The target was the C-deglycosylation enzyme beta subunit from a Clostridiaceae bacterium.

Target sequence: MKFPGYAIVPDSLRNEVSTRGQTVGFCFDLKLRYYRGHYLSCTDEFVLKVDGREIDPGRISFGINGKRLPVPLLPQLASEFWQVTHLAKIQVEQLGGLKPGEHEIDLTFMLRSPYMPNFDPSTPNRYVQIDNCDAGRFTVGTAL

Starting minibinder sequence: GKELRRILRQALSDAKDAKRYYEEVREENGGDSDELDEDEYVLKKQYKELLKYAKMVRKHIANQ

This is the structural model for those sequences.
Amino acid sequence: MKFPGYAIVPDSLRNEVSTRGQTVGFCFDLKLRYYRGHYLSCTDEFVLKVDGREIDPGRISFGINGKRLPVPLLPQLASEFWQVTHLAKIQVEQLGGLKPGEHEIDLTFMLRSPYMPNFDPSTPNRYVQIDNCDAGRFTVGTAL
Amino acid sequence: GKELRRILRQALSDAKDAKRYYEEVREENGGDSDELDEDEYVLKKQYKELLKYAKMVRKHIANQ
């Protein structure tokens, strides 16, 4: 089930600077492209590629509810609710961040809807999946 | 059985709520425009996807 619109928020790609003035990575904002909120434990797949290279999940954090949550732990987070009206912050640890200019971001983010059993025999998925995938070219902002 | 009927009831309720919200936004915007704006288009697609799911469940129950 794929709703229209963006998942990667336009103009949200930016480098992050530590309190000590070092560029420690980059981030972007992510919209849940659905009609209601979802628990993060419903995460089926999260794969981030930047400029054609897959980012190690251990370097990726999912920011909601004032928390910074490791992406590899998302399927285990049964108490973390992502409200449809709240943006998540996707944060990548990478010394030096991204070079100035345009970068290709390709996100595979699939969640399941545990309240919507799937009866389509053409797919092995037991539940309807929420397709929150997005891809595009994004310019690194000068947010420092 | 009983669980399938509960799933259908919830799916129909979700689709009905989404349709009602779309119609409210259409009415608020005058409802007579020749084309949907971006928000109206998104809401229309959302309720259509939910209705599609409810129809799939109904078809599945009918084939049991």

Every structure and every verdict on binding here came from computation, not measurement.

Round 1 gave the binder Leu50→Arg, and the complex was predicted to be less stable. Leu50, on the binder's second helix, had rested against the target's Met1 and Tyr35. With arginine there, the binder could not be placed reliably, so there were no new contacts to inspect. A likely explanation was that a long, charged side chain suited these largely nonpolar neighbors poorly, since burying a charge without a partner is costly. The starting design remained the running best.

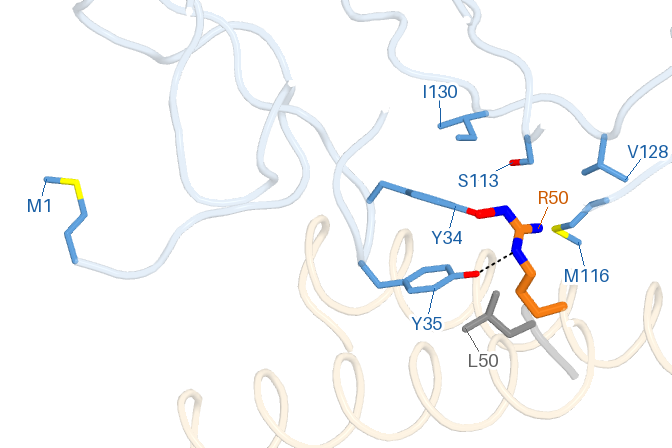
Leu50→Arg, with the old side chain in gray, the new one in orange and target residues in blue, including Met1, Tyr34, Tyr35 and Met116. Dashes in these pictures mark polar contacts in a single prediction; some don't hold up in repeat predictions, and the text doesn't count them.

Round 2 assessed the Ala62→Met variant, whose predicted binding was on par with that of the running best. Position 62 lay near the end of the second helix, and neither side chain made lasting contact with the target. The extra hydrophobic surface apparently had nothing to cover, and alanine stayed.

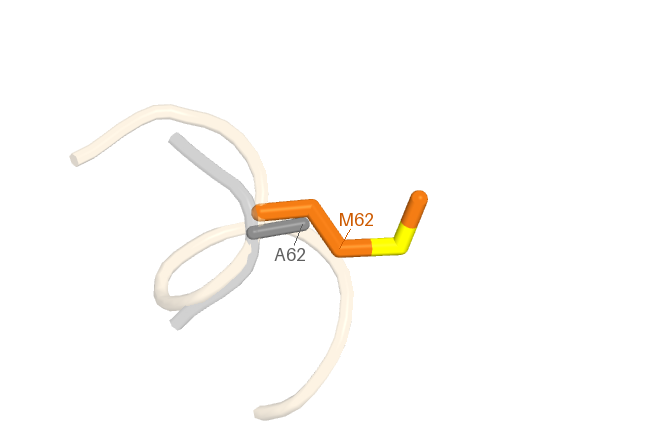
Ala62→Met, with no target residue near enough to be drawn.

For Val42→Ala, in round 3, the computed call was no difference. Valine, on the second helix, had leaned on the target's Pro4, which the shorter alanine only grazed. This suggested that the valine contact was worth little. The substitution was not kept.

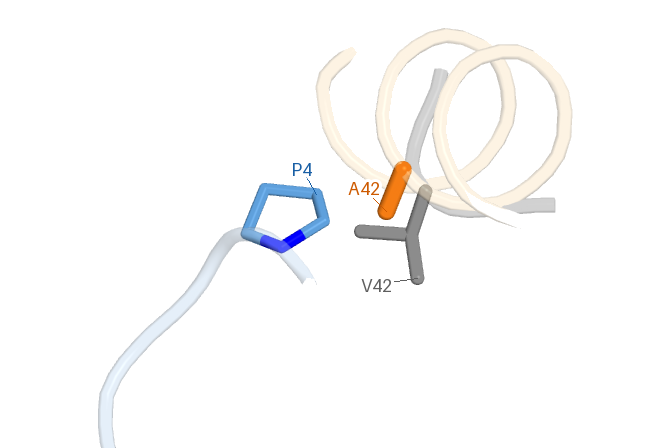
Val42→Ala beside the target's Pro4.

In round 4, the expected effect of Lys45→Glu on affinity was beneficial. This second-helix residue lay against the target's Pro4 both before and after, so the contacts did not explain the gain. Because the charge was reversed, one possibility was that lysine's positive charge had been unfavorable near this part of the target. Glu45 was carried forward in the new running best.

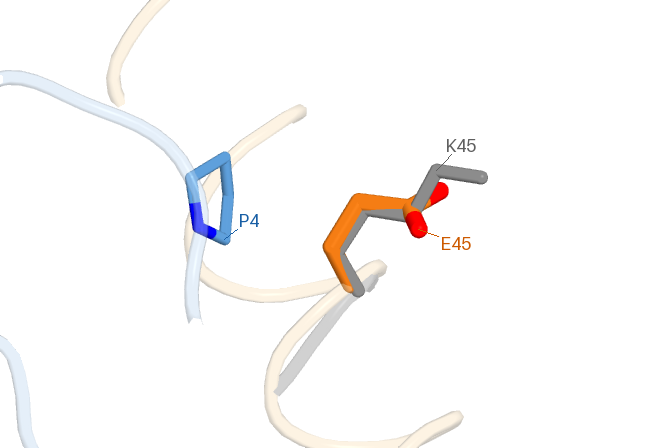
Lys45→Glu beside the target's Pro4.

Once the binder acquired Gln46→Ile + His60→Lys in round 5, the modelled complex was more stable. Both positions were on the second helix. Gln46 had touched only the target's Phe3, whereas isoleucine reached Tyr34 and Tyr35 as well. Lys60 met the target's Phe119, as histidine had. The first helix also adjusted: binder Ile7 picked up target Phe119, binder Gln10 met target Tyr115, and binder Asp14 exchanged its hydrogen bond and packing with target Tyr35 for a salt bridge to target Arg36.

A branched hydrocarbon plausibly suited the cluster of aromatic rings better than a polar amide did, but the substitutions arrived together and neither could be credited alone. Both entered the running best.

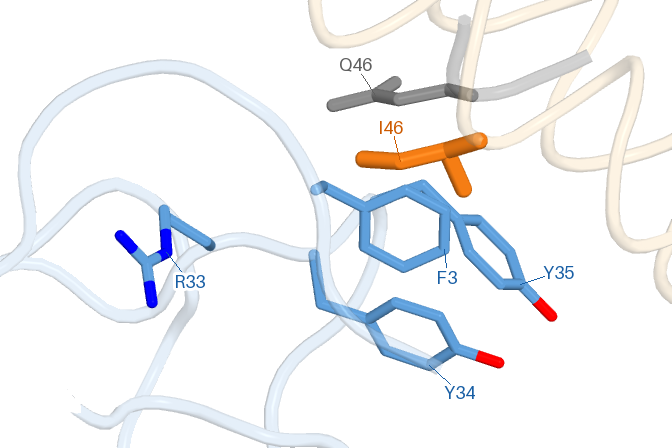
Gln46→Ile among the target's Phe3, Arg33, Tyr34 and Tyr35.

The variant in round 6 was Leu50→Val, and it was predicted to bind about as well as the running best. Leucine had by then been in contact with the target's Met1, Tyr35 and Met116, while valine sat against Tyr34 and Tyr35. Binder Leu43 also lost touch with target Tyr35, and binder Glu49 with target Met1. The site seemed to tolerate a smaller nonpolar residue despite this reshuffling, but with no advantage, Leu50 stayed.

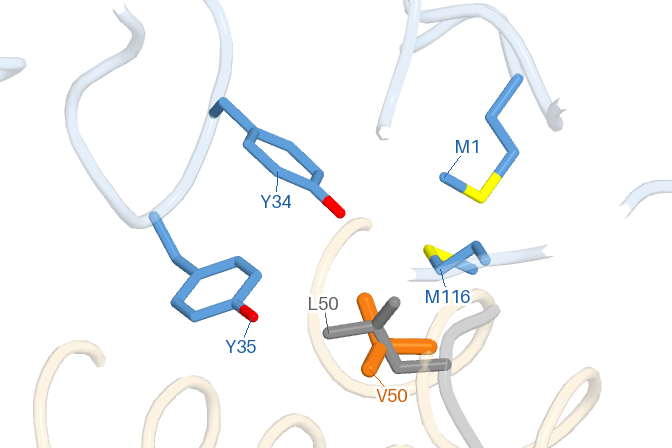
Leu50→Val with the target's Met1, Tyr34, Tyr35 and Met116.

Round 7 brought Lys60→Arg, and the prediction was no difference. Arginine lay against the target's Phe119 just as lysine had. Both offer a flexible carbon chain ending in a positive charge, which probably made them interchangeable here. The running best retained lysine.

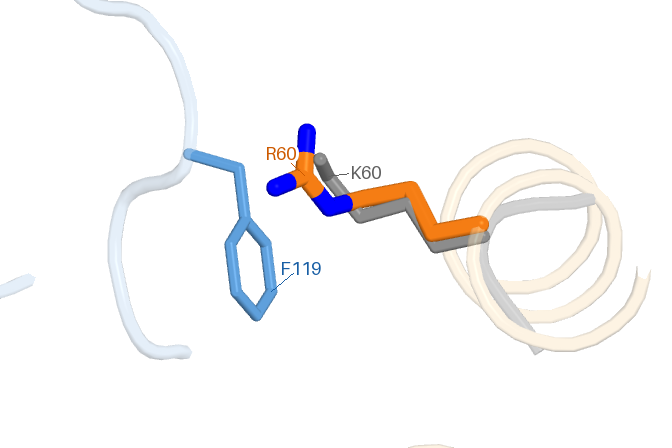
Lys60→Arg next to the target's Phe119.

From Glu45→Gln, in round 8, no effect on affinity was expected. Glutamine preserved both the approximate shape of glutamate and its contact with the target's Pro4, while dropping the negative charge. That implied the gain in round 4 had owed more to removing lysine than to adding an acid. Glu45 remained.

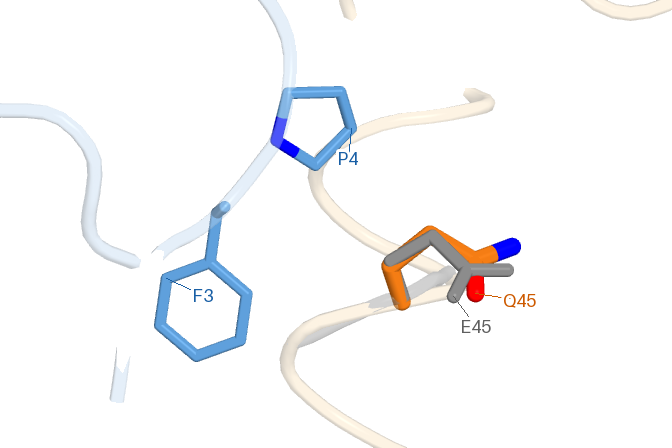
Glu45→Gln near the target's Phe3 and Pro4.

With Glu45→Leu in round 9, the complex was computed to be about as stable as before. Leucine still touched the target's Pro4, although binder Tyr41 no longer did. Acidic, neutral polar and hydrophobic side chains had now fared alike at position 45, consistent with the idea that avoiding lysine's charge mattered more than an exact fit. The running best was unchanged.

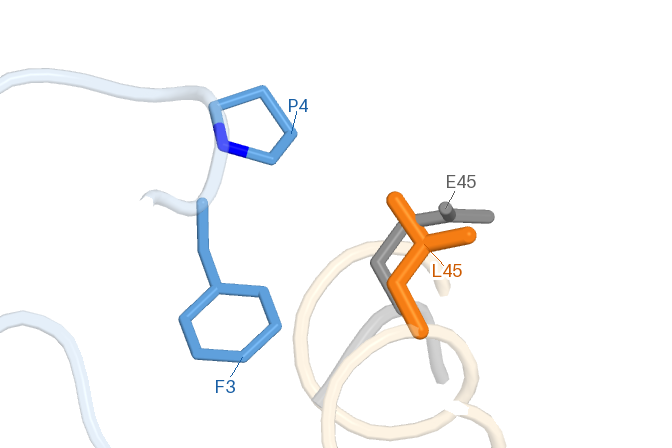
Glu45→Leu near the target's Phe3 and Pro4.

Round 10 examined Leu43→Ile, whose predicted binding was weaker than that of the running best. Leu43, on the second helix, had pressed against the target's Tyr35, but isoleucine held no consistent contact with the target. Binder Asp14 regained a hydrogen bond to that tyrosine, evidently without making up the loss. Leucine and isoleucine have the same atoms, but isoleucine branches closer to the backbone, so the inference was that shape determined whether this position could reach the ring. Leucine was retained.

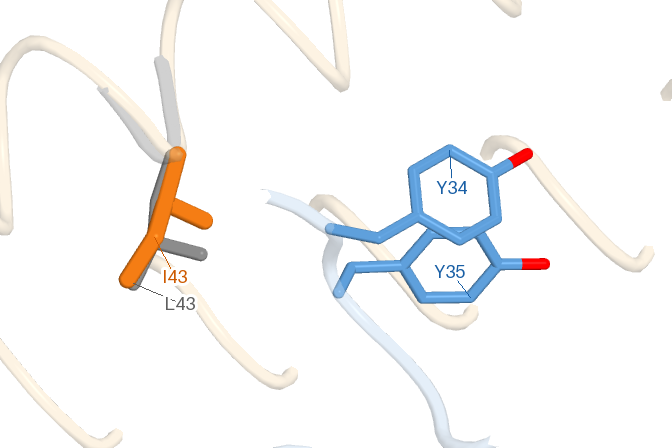
Leu43→Ile with the target's Tyr34 and Tyr35.

For Leu4→Met + Tyr21→Phe, in round 11, the computed verdict was no difference. Both substitutions were on the first helix, and both preserved a contact: position 4 with the target's Phe119, and position 21 with its Tyr35. Unless opposing effects cancelled, another flexible nonpolar chain sufficed at position 4, and the ring at position 21 did not need its hydroxyl. Neither was carried forward.

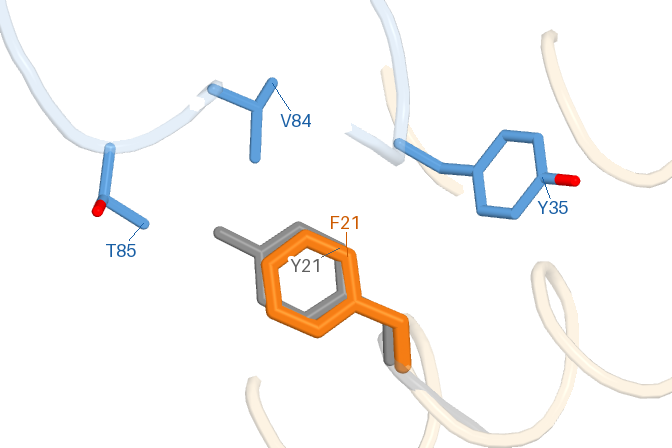
Tyr21→Phe with the target's Tyr35, Val84 and Thr85.

In round 12, the predicted effect of Leu50→Phe + Val57→Asn on affinity was strongly detrimental. Leu50 had nestled among the target's Met1, Tyr35 and Met116, while Val57, farther along the second helix, had only brushed the target's Phe119. The variant gave no trustworthy bound arrangement. A rigid ring might have crowded the space around position 50, and asparagine, which is polar and a poor helix former, might have unsettled the helix. The pair did not separate these possibilities, and both were dropped.

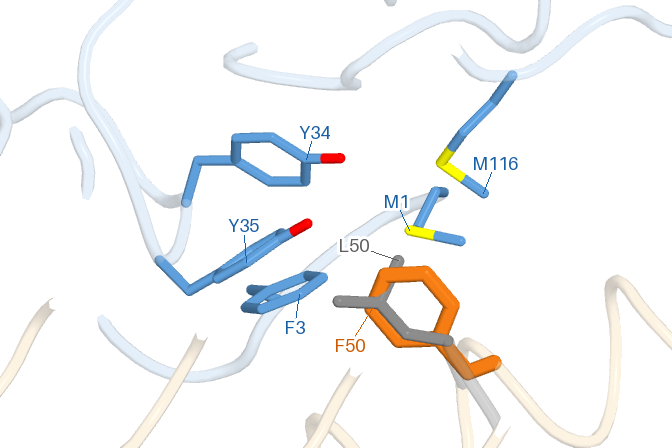
Leu50→Phe among the target's Met1, Phe3, Tyr34, Tyr35 and Met116.

When the binder took on Glu45→Arg + Leu50→Arg in round 13, the complex was predicted to be far less stable. Glu45 had contacted the target's Pro4, and Leu50 the target's Met1, Tyr35 and Met116. After the change, the binder's placement was too uncertain to assign contacts. Arg50 had already been unfavorable alone in round 1, and Arg45 restored a positive charge where lysine had fared poorly. Both might have contributed, although the share due to Arg45 was not isolated. The running best stood.

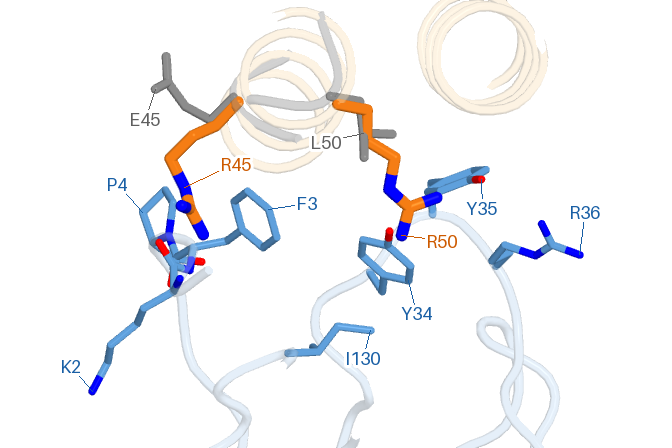
Glu45→Arg + Leu50→Arg laid onto the earlier design's pose, with target residues including Lys2, Phe3, Pro4, Tyr34, Tyr35 and Arg36.

Round 14 turned to the Val42→Met variant, whose modelled binding was stronger than that of the running best. Where valine had touched the target's Pro4, methionine lay against its Lys31 and Arg33, and binder Asp39 gained a salt bridge to that same lysine. Although lysine and arginine are charged at their tips, their carbon stems offer surface for nonpolar packing. Methionine's long, flexible chain probably reached a patch that neither valine nor alanine could, which would also explain why those two had performed alike. Met42 joined the running best.

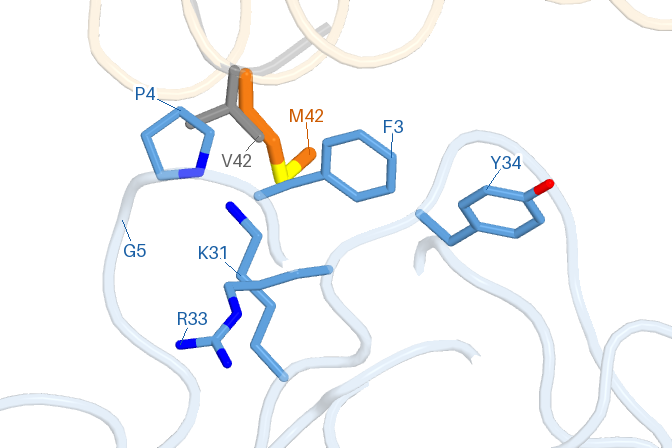
Val42→Met with target residues including Phe3, Pro4, Lys31, Arg33 and Tyr34.

On Ile7→Val, in round 15, the prediction was no difference. Shortening this first-helix side chain preserved its contact with the target's Pro117 but lost the one with Phe119. Meanwhile, binder Met42 added a contact with target Pro4. The lost packing was presumably either minor or offset, and Ile7 stayed.

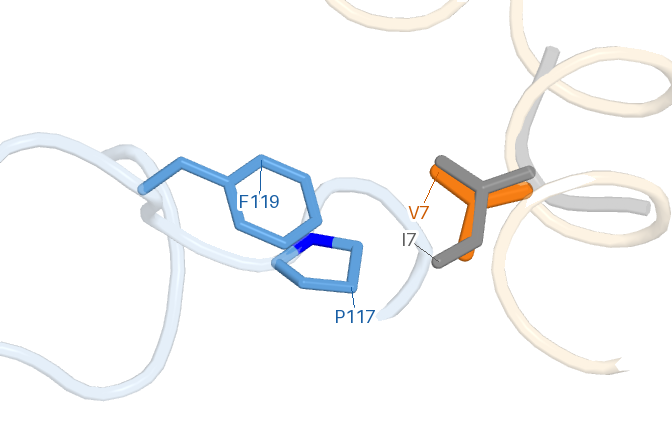
Ile7→Val beside the target's Pro117 and Phe119.

In round 16, the expected effect of Met42→Leu + Ile46→Gln on affinity was severely detrimental. Leu42 touched the target's Pro4 instead of Lys31 and Arg33, and Gln46 kept the target's Phe3 but lost Tyr34 and Tyr35. The binder as a whole shifted. Its Asp14 gave up the salt bridge with target Arg36 to pack against and hydrogen-bond with target Tyr35, its Ile7 left target Phe119, and its Ala18 left target Tyr35. Binder Met56 gained a contact with target Asp120.

Much of this reversed the contact changes of round 5, supporting the inference that isoleucine at position 46 helped set the binder's position. Still, the loss could not be divided between the two substitutions, and neither was kept.

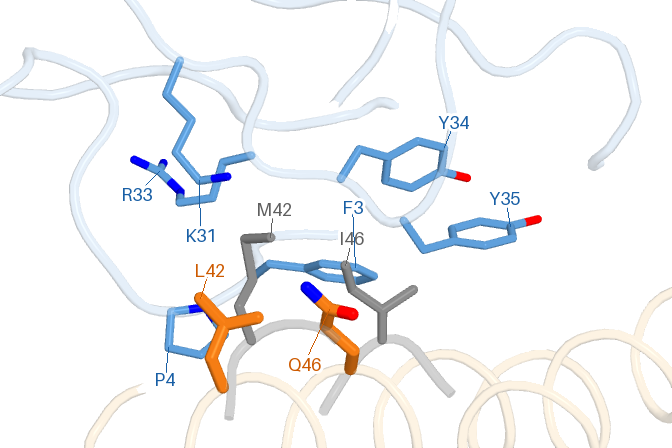
Met42→Leu + Ile46→Gln with the target's Phe3, Pro4, Lys31, Arg33, Tyr34 and Tyr35.

The overall best design was therefore the one from round 14, carrying Val42→Met + Lys45→Glu + Gln46→Ile + His60→Lys. It was predicted to bind far better than the starting design, and its interface was modelled with confidence.

Final sequence: GKELRRILRQALSDAKDAKRYYEEVREENGGDSDELDEDEYMLKEIYKELLKYAKMVRKKIANQ

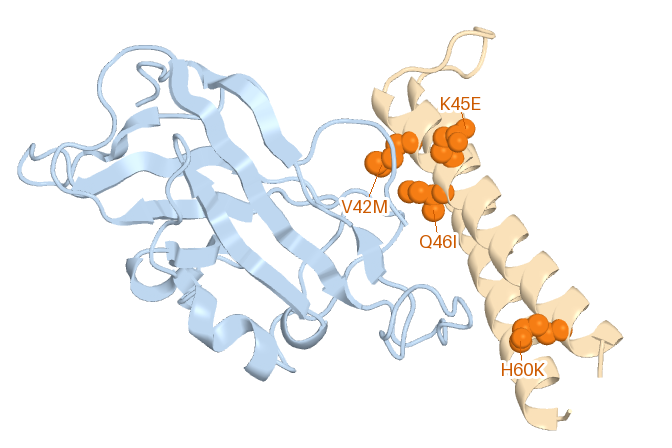
The whole final complex, with the target in pale blue, the binder in pale orange and the side chains that differ from the start as orange spheres.

Taken together, the predictions favored a binder that laid well-fitted nonpolar side chains across the target's loops, especially around target Tyr35. On the binder's second helix, that meant leucine rather than isoleucine at position 43, leucine or valine at 50, and probably isoleucine at 46, facing the target's Phe3, Tyr34 and Tyr35. Position 42 did best with methionine, long enough to reach the target's Lys31 and Arg33. From the first helix, Ala18 and an aromatic ring at position 21 also met target Tyr35, and the favored design paired binder Asp14 and Asp39 with target Arg36 and Lys31, respectively.

Farther along the interface, binder Tyr53 lay against target Met116 and Val128 and hydrogen-bonded to the backbone of target Pro117, although, like the two aspartates, it was never varied. Binder positions 4, 7, 56 and 60 surrounded target Phe119, and the conservative changes tried at 4, 7 and 60 were tolerated. Position 45 accepted glutamate, glutamine or leucine.

The predictions disfavored lysine at binder position 45, and perhaps positive charge there generally, along with arginine at 50 and the pairs Phe50 with Asn57 and Leu42 with Gln46. They gave no reward for added bulk at position 62, which did not engage the target.